Mutations in a nanobody modelled against an OmpH family outer membrane protein

The surface that the nanobody covers on its target, an OmpH family outer membrane protein, consists of two helical stretches and the loop region between them. Small aliphatic side chains lie there among glutamines and serines. All structures and binding effects described here are computed predictions, and none has been measured.

Target sequence: MSTNLDYLNPNLLPLEDKVNAYLAAEKDLQRAQVEAVNLSSEQIQEAAAAQQFEQRSATGSFPQHAEEVQQKLQNLHEDITRLRQEIIQLLPVRDEWVKVNLGYGPSRVGAFQVAGSAGDYELRVIQ

Starting nanobody sequence: QVQLVESGGGLVQAGGSLRLSCAASRRNPDIAVMAWFRQAPGKEREFVAKIIIRNDNTTYGDSVKGRFTISRDNAEYLVYLQMDSLKPEDTAVYYCAALEIPFKVYSFEPTLYWGQGTQVTVSS

In silico complex, binder last:
Amino acid sequence: MSTNLDYLNPNLLPLEDKVNAYLAAEKDLQRAQVEAVNLSSEQIQEAAAAQQFEQRSATGSFPQHAEEVQQKLQNLHEDITRLRQEIIQLLPVRDEWVKVNLGYGPSRVGAFQVAGSAGDYELRVIQ
Amino acid sequence: QVQLVESGGGLVQAGGSLRLSCAASRRNPDIAVMAWFRQAPGKEREFVAKIIIRNDNTTYGDSVKGRFTISRDNAEYLVYLQMDSLKPEDTAVYYCAALEIPFKVYSFEPTLYWGQGTQVTVSS
Repeated sequence: MSTNLDYLNPNLLPLEDKVNAYLAAEKDLQRAQVEAVNLSSEQIQEAAAAQQFEQRSATGSFPQHAEEVQQKLQNLHEDITRLRQEIIQLLPVRDEWVKVNLGYGPSRVGAFQVAGSAGDYELRVIQ
Repeated sequence: QVQLVESGGGLVQAGGSLRLSCAASRRNPDIAVMAWFRQAPGKEREFVAKIIIRNDNTTYGDSVKGRFTISRDNAEYLVYLQMDSLKPEDTAVYYCAALEIPFKVYSFEPTLYWGQGTQVTVSS
């Protein structure tokens, strides 16, 4: 009996490429969030001074970098959403794990039906 | 909305110690930085200390470095300021502040919230 643990099916090479791109984009998102926190933390004294003399909202008091960070985060979210949908479309099966080679031991990817939502699938990746 | 409540202020003799506490009113996983500021009469509000919640990285103002320690209790969303070797010039209202950074799909909206302040008075 064949299992979902078989590697290196040639028809899965586009899937492995997309999963790697998806995981890289997720890592880039985490990095961007850490960078945003660190930059905002460094500006806390400036934000505090501005709020002392302005209205309560700090959003209008932060410098131009907030718009750049927002655009970067939005672009990453859009990329991740697109990659997730492409991976789900490439998967040969639903509600089952597919073994993929991501450079470390047996990694797995699958699309699983969302509870209470027939026809909707969510992507899961195990490294 | 974040509500912050400071406690632990009071009167203390020079050379003494106090520990301030700040509690957020509810759990808020989007709070990224907690900080203490202080303001003495007739002076500008001064940065005292901050802690980045993700990694406990701390930063101190030059006037308190070596004497004050910021720390937190993750289980209770509590942040502390341990103040040692207190001097009369440390007399001020101490304010807790929280920087909320929600990473929503379509927005990045950092917001700085303030507590009401707690008085610390250091007598000679």

Numbering is sequential along each chain and follows no antibody scheme. In the starting model, CDR1 and CDR2 of the binder meet the first helical stretch, from target Val34 to Ile44, while framework aromatics cover target Gln45 and Ala48. CDR3 spans both stretches, with binder Phe103 against target Gln33, Ala36, Val37 and Leu73, and binder Phe108 against target Ala36, Ala66, Val69, Gln70 and Leu73. All mutations are in the binder. Each mutant is made from the running best, initially the starting design, and compared with it.

If phenylalanine 103 to tyrosine is tested with phenylalanine 108 to tryptophan, the mutant should come out far behind the running best. No reliable binding pose emerges, so the new contacts are unknown. Both original rings sit against largely nonpolar helical surface, which may leave little room for a hydroxyl or a larger ring.

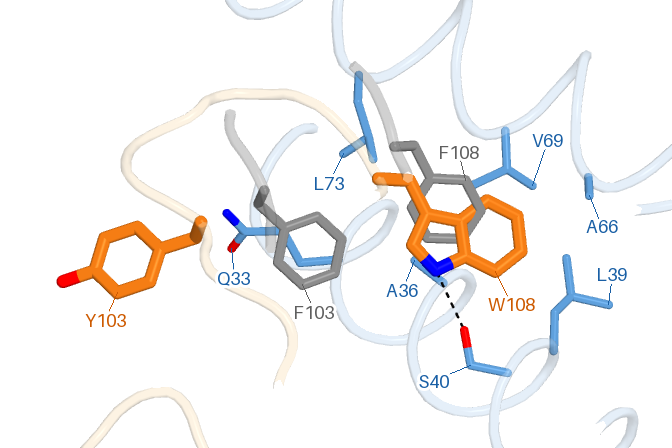
Phenylalanine 103 to tyrosine and phenylalanine 108 to tryptophan near target Ala36, Val69 and Leu73, with old side chains in gray, new ones in orange and target residues in blue. Throughout, dashed lines are the polar contacts of just the one model drawn; the text follows the consensus of the predictions, so the two can differ.

Judged against the running best, the mutant with phenylalanine 108 to glutamine and proline 110 to tyrosine has a much looser predicted hold. Its placement is uncertain. A polar amide is probably a poor substitute on target Val69 and Leu73, and the mutant also gives up the rigid proline that rests on target Phe62.

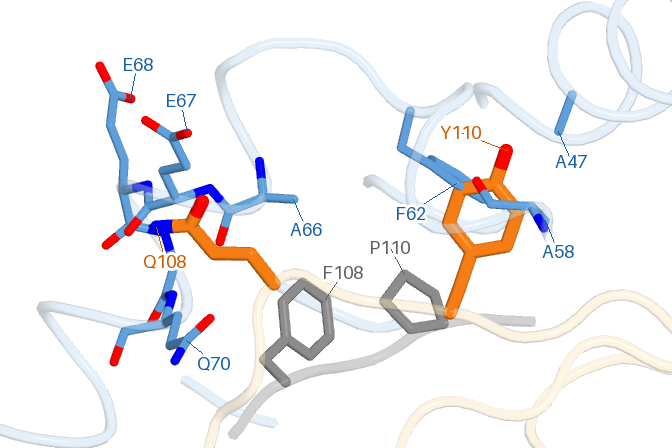
Phenylalanine 108 to glutamine and proline 110 to tyrosine, laid onto the earlier pose near target Phe62, Val69 and Gln70.

For isoleucine 101 to valine, valine 105 to proline and tyrosine 106 to glycine together, the predicted verdict is destabilizing for binding. Binder Val101 still meets target Val37, but Pro105 only grazes target Gln74 and His77, and the backbone hydrogen bond at position 106 moves from target Gln70 to Gln74. Although binder Pro110 gains target Ser40, Phe103 loses target Val37 and Phe108 loses target Ala66 and Val69. The loop seems to shift at the expense of its aromatic packing.

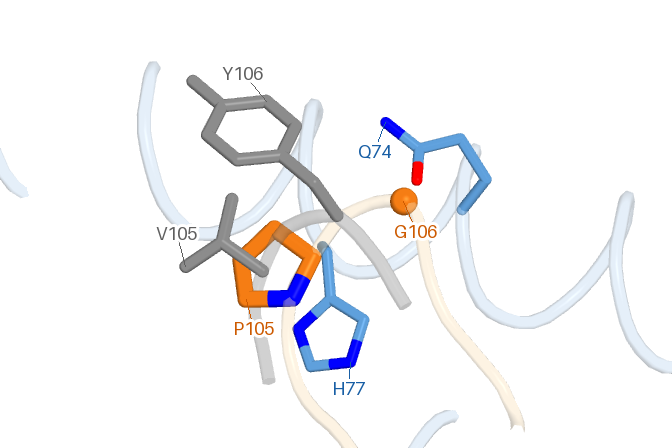
Valine 105 to proline and tyrosine 106 to glycine near target Gln74 and His77, with the old binder laid onto the new pose.

A mutant combining valine 33 to leucine with phenylalanine 108 to leucine is expected to fall far behind the running best. The model cannot place it with confidence. Binder Val33 originally lies against target Ser41 and Ile44, where a longer side chain may crowd the helix, while leucine at 108 offers less surface than a ring.

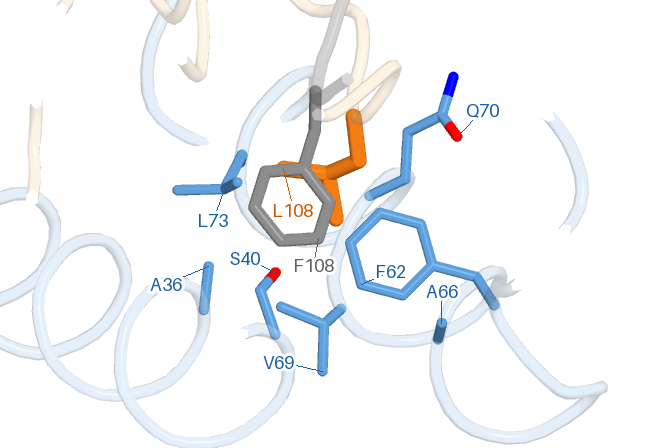
Phenylalanine 108 to leucine among target Ala36, Val69, Gln70 and Leu73.

With phenylalanine 103 to leucine and proline 110 to alanine, the modelled hold is far looser than that of the running best. No dependable pose is found. Both mutations shrink side chains that touch the target, at Val37 and Leu73 in one case and Phe62 in the other, so staying nonpolar is apparently not enough.

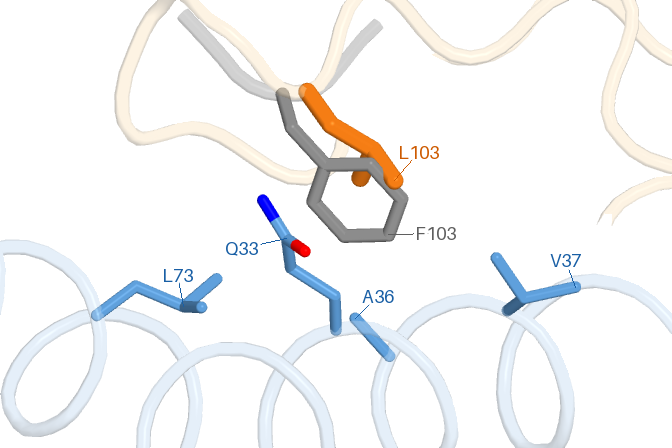
Phenylalanine 103 to leucine beside target Gln33, Ala36, Val37 and Leu73.

Glutamate 109 to tyrosine with leucine 112 to phenylalanine is predicted to be strongly destabilizing for binding. Originally, binder Glu109 has no lasting contact, and Leu112 merely brushes target Ile44, Ala47, Ala48 and Ala58. The mutant has no settled pose, and these sparse contacts do not explain so large a loss.

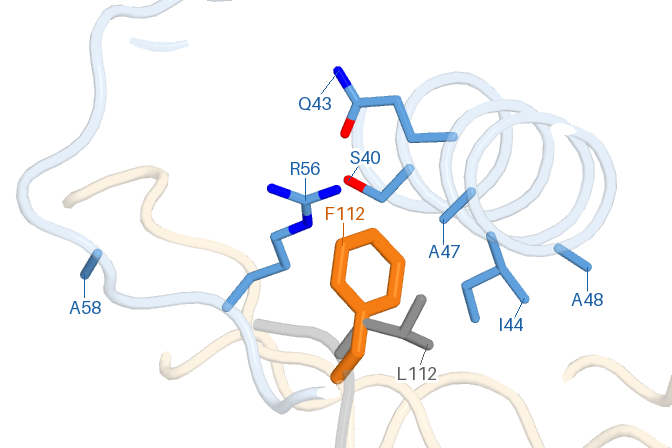
Leucine 112 to phenylalanine near target Ile44, Ala47 and Ala48.

If phenylalanine 103 to tryptophan is paired with leucine 112 to tyrosine, the result should trail the running best by a wide margin. Again the pose is unresolved. Extra bulk near target Ala36 and Leu73, or beside target Ile44, may keep the surfaces from closing.

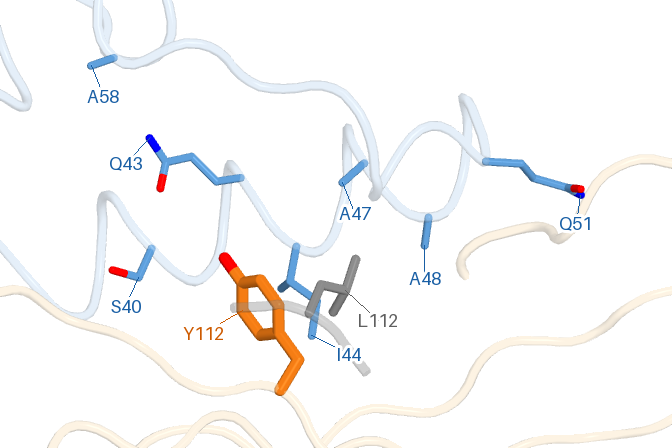
Leucine 112 to tyrosine near target Ile44, Ala48 and Gln51.

Relative to the running best, arginine 54 to tyrosine, phenylalanine 108 to leucine and leucine 112 to phenylalanine give a looser predicted hold. Binder Tyr54 rests on target Val34 and Val37 but lacks the arginine's hydrogen bond to target Asn38. Leu108 reaches the same target residues as the ring it replaces, and Phe112 settles against target Ile44. Neither of these two therefore rules out a pose, and the cost may lie in the lost hydrogen bond or in thinner packing at 108.

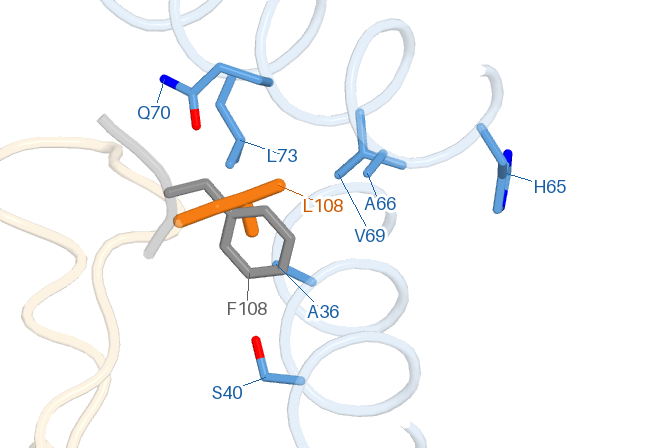
Phenylalanine 108 to leucine near target Ala36, Ala66, Val69 and Leu73.

The computed verdict on serine 107 to aspartate, proline 110 to phenylalanine and threonine 111 to asparagine is destabilizing for binding. Binder Asp107 skims target Gln70 as the serine does, while Asn111 loses a faint touch on target Ala58 and Thr59. Phe110 keeps target Phe62 and adds Ile44, and binder Lys50 gains packing on target Ser41. These gains do not explain the decline, which might reflect the loss of proline's restraint on the loop.

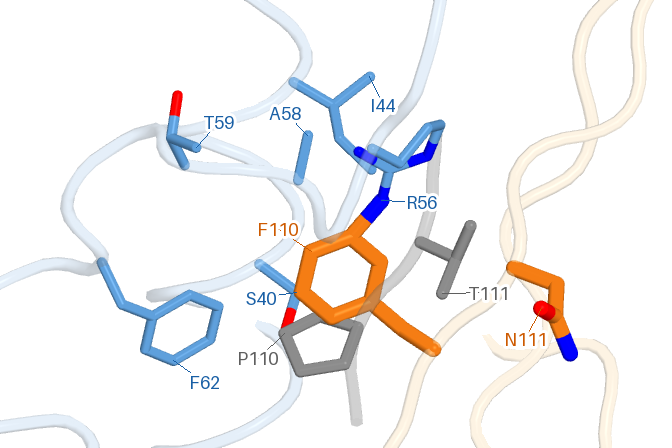
Proline 110 to phenylalanine and threonine 111 to asparagine near target Ile44, Thr59 and Phe62.

If isoleucine 101 to valine, proline 102 to lysine and tyrosine 106 to glycine are tested together, they should come out ahead of the running best. Binder Val101 keeps target Val37, position 102 still has no stable contact, and Phe108 gives up target Ala66. Gly106 exchanges the backbone hydrogen bond to target Gln70 for one with the backbone of target Gln74, an approach that lacking a side chain may ease. The same valine and glycine accompany Pro105 in an earlier, poorer mutant, so their setting evidently matters. All three mutations are carried forward.

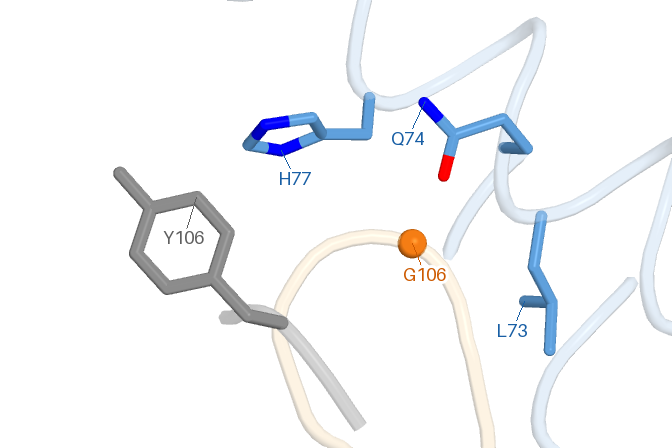
Tyrosine 106 to glycine near target Leu73, Gln74 and His77, with the old binder laid onto the new pose.

Judged against this new running best, the mutant with asparagine 57 to aspartate and lysine 104 to proline has a firmer predicted hold. Neither position contacts the target steadily, before or after. Elsewhere, binder Ser107 gains a hydrogen bond to target Gln70, while Phe103 loses target Val37. The benefit is presumably indirect, perhaps a stiffening of CDR3 by the proline, and both mutations are kept.

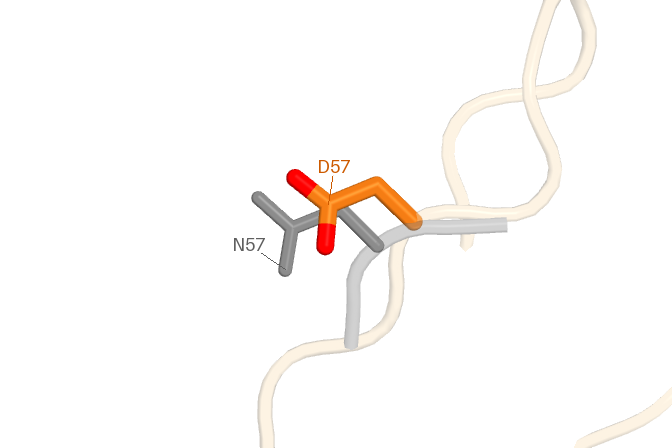
Asparagine 57 to aspartate, with no target residue close enough to be drawn.

Valine 33 to alanine, phenylalanine 103 to threonine and serine 107 to threonine are together predicted to destabilize binding greatly. No trustworthy pose results. The mutant trims binder side chains resting on target Ile44 and on target Gln33, Ala36 and Leu73, and alters the one bonded to target Gln70. Lost nonpolar coverage is a plausible cause.

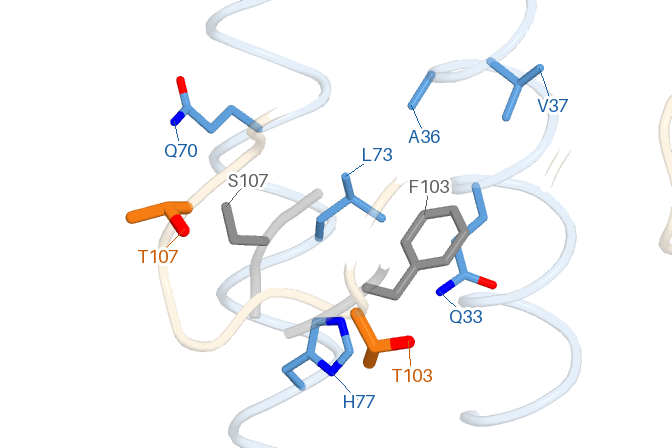
Phenylalanine 103 to threonine and serine 107 to threonine near target Ala36, Gln70 and Leu73.

Tested as a set, threonine 59 to glycine, leucine 99 to phenylalanine and phenylalanine 108 to alanine should land far behind the running best. The model finds no secure placement. Binder Thr59 has no regular contact to lose, but Leu99 lies on target Ser40 and Ile44, where a ring may not fit. Alanine at 108 probably leaves target Ala36, Val69 and Leu73 poorly covered.

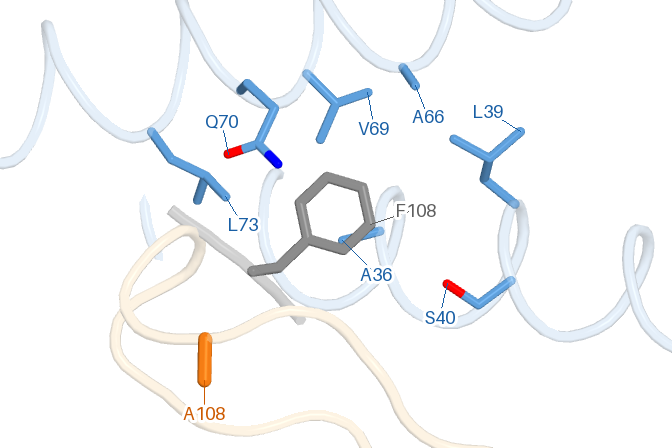
Phenylalanine 108 to alanine, laid onto the earlier pose near target Ala36, Val69 and Leu73.

With serine 107 to glycine and leucine 112 to aspartate, the computed hold is much looser than that of the running best. The pose is again undetermined. Glycine removes the serine's hydroxyl near target Gln70. Binder Leu112 by now rests against target Ile44, and burying a carboxylate there would probably be costly.

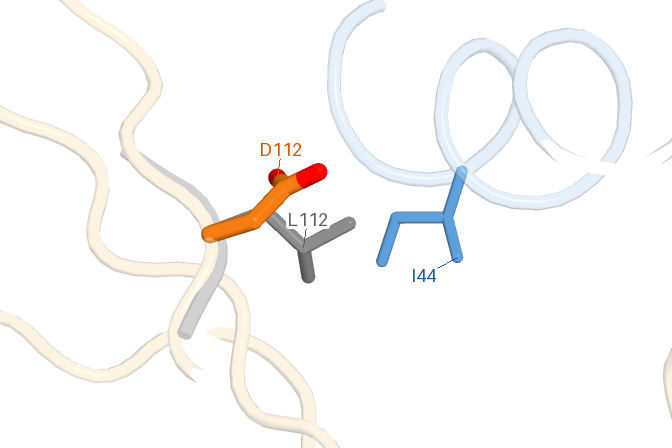
Leucine 112 to aspartate, laid onto the earlier pose beside target Ile44.

For proline 104 to phenylalanine with glycine 106 to tyrosine, the predicted verdict is destabilizing for binding. Binder Phe104 makes only glancing contact with target His77. Tyr106 leans on target Gln74 in place of the bond between backbones, and binder Ser107 loses its hydrogen bond to target Gln70. The added rings seem a poor exchange for a closely fitted turn.

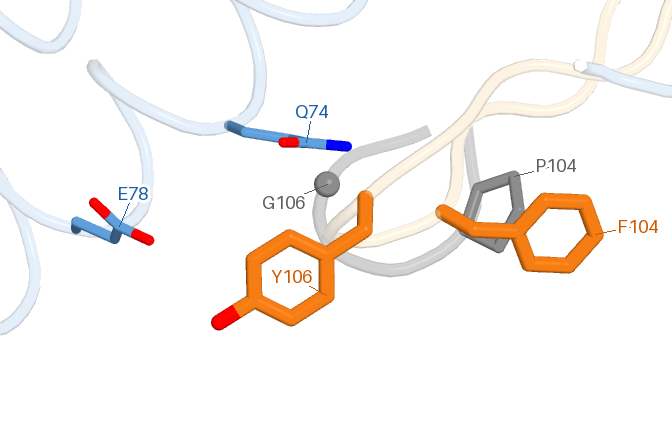
Proline 104 to phenylalanine and glycine 106 to tyrosine near target Gln74 and Glu78, with the old binder laid onto the new pose.

If phenylalanine 103 to valine is combined with glycine 106 to arginine, the mutant should finish far behind the running best. Binder Val103 retains target Gln33 but not Ala36 or Leu73. Arg106 loses the backbone hydrogen bond and only brushes target Gln70, Gln74 and Glu78. Binder Val105 leaves target His77 and Ser107 no longer bonds to target Gln70, although Lys50 gains packing on target Ser41. This part of CDR3 appears to peel away from the second helix.

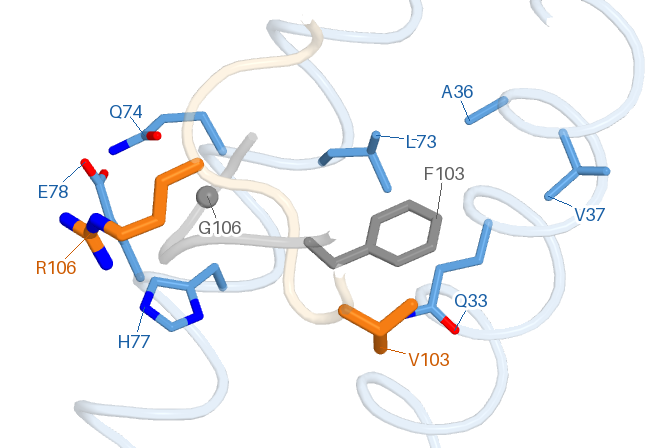
Phenylalanine 103 to valine and glycine 106 to arginine near target Gln33, Leu73, Gln74 and Glu78.

Judged against the running best, valine 105 to proline with serine 107 to arginine gives a firmer predicted hold. Binder Pro105 preserves the packing on target His77, and Phe103 regains target Val37. Arg107 gives up the hydrogen bond to target Gln70 and lies only lightly against Gln70 and Leu73, so that bond is dispensable here. Proline at 105 may suit the loop better now that Lys102 and Pro104 precede it, though neither mutation is tested alone. Both are retained.

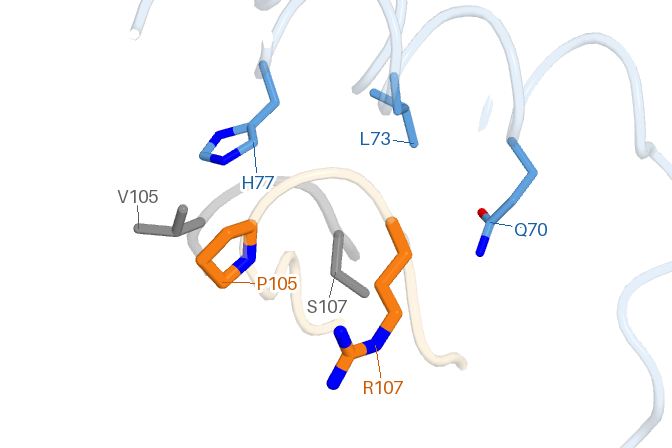
Valine 105 to proline and serine 107 to arginine near target Gln70, Leu73 and His77.

This mutant is the overall best, with a confidently modelled interface and far better predicted binding than the start. It carries Asp57, Val101, Lys102, Pro104, Pro105, Gly106 and Arg107.

Final nanobody sequence: QVQLVESGGGLVQAGGSLRLSCAASRRNPDIAVMAWFRQAPGKEREFVAKIIIRNDDTTYGDSVKGRFTISRDNAEYLVYLQMDSLKPEDTAVYYCAALEVKFPPGRFEPTLYWGQGTQVTVSS

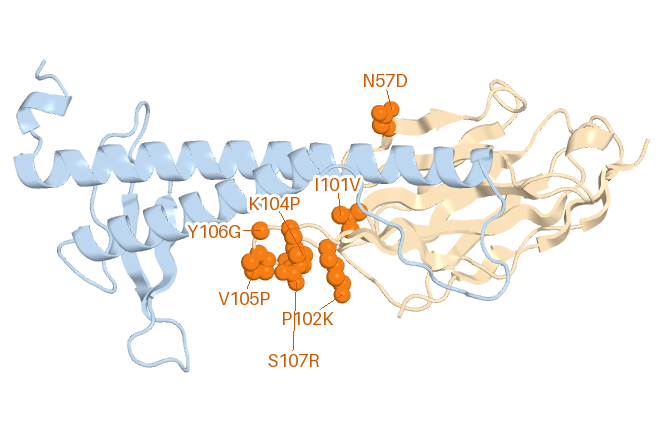
The whole final complex, with the target in pale blue, the binder in pale orange and side chains that differ from the start as orange spheres.

On this target, the predictions favor phenylalanines at binder positions 103 and 108, bridging the helices at target Ala36 and Leu73. Every mutant that replaces either one fares worse, though always with other mutations present. Between them, the favored turn has prolines at 104 and 105, the latter against target His77, and a glycine at 106 that bonds to the backbone of target Gln74. These residues are best treated as a set, since Pro105 and Gly106 do not help in every setting.

Around this core, the favored design keeps moderate nonpolar side chains: binder Val101 on target Val37, Leu99 and Leu112 on target Ile44, and Pro110 on target Phe62. Binder Lys50 supplies hydrogen bonds to target Ser41 and Gln45, and framework aromatics cover target Gln45, Ala48 and Phe53, though these binder residues are never varied. The predictions argue against resizing the two phenylalanines or making them polar, replacing Pro110, placing a ring or a negative charge at 112, and putting a large side chain at 106 in the remodelled turn.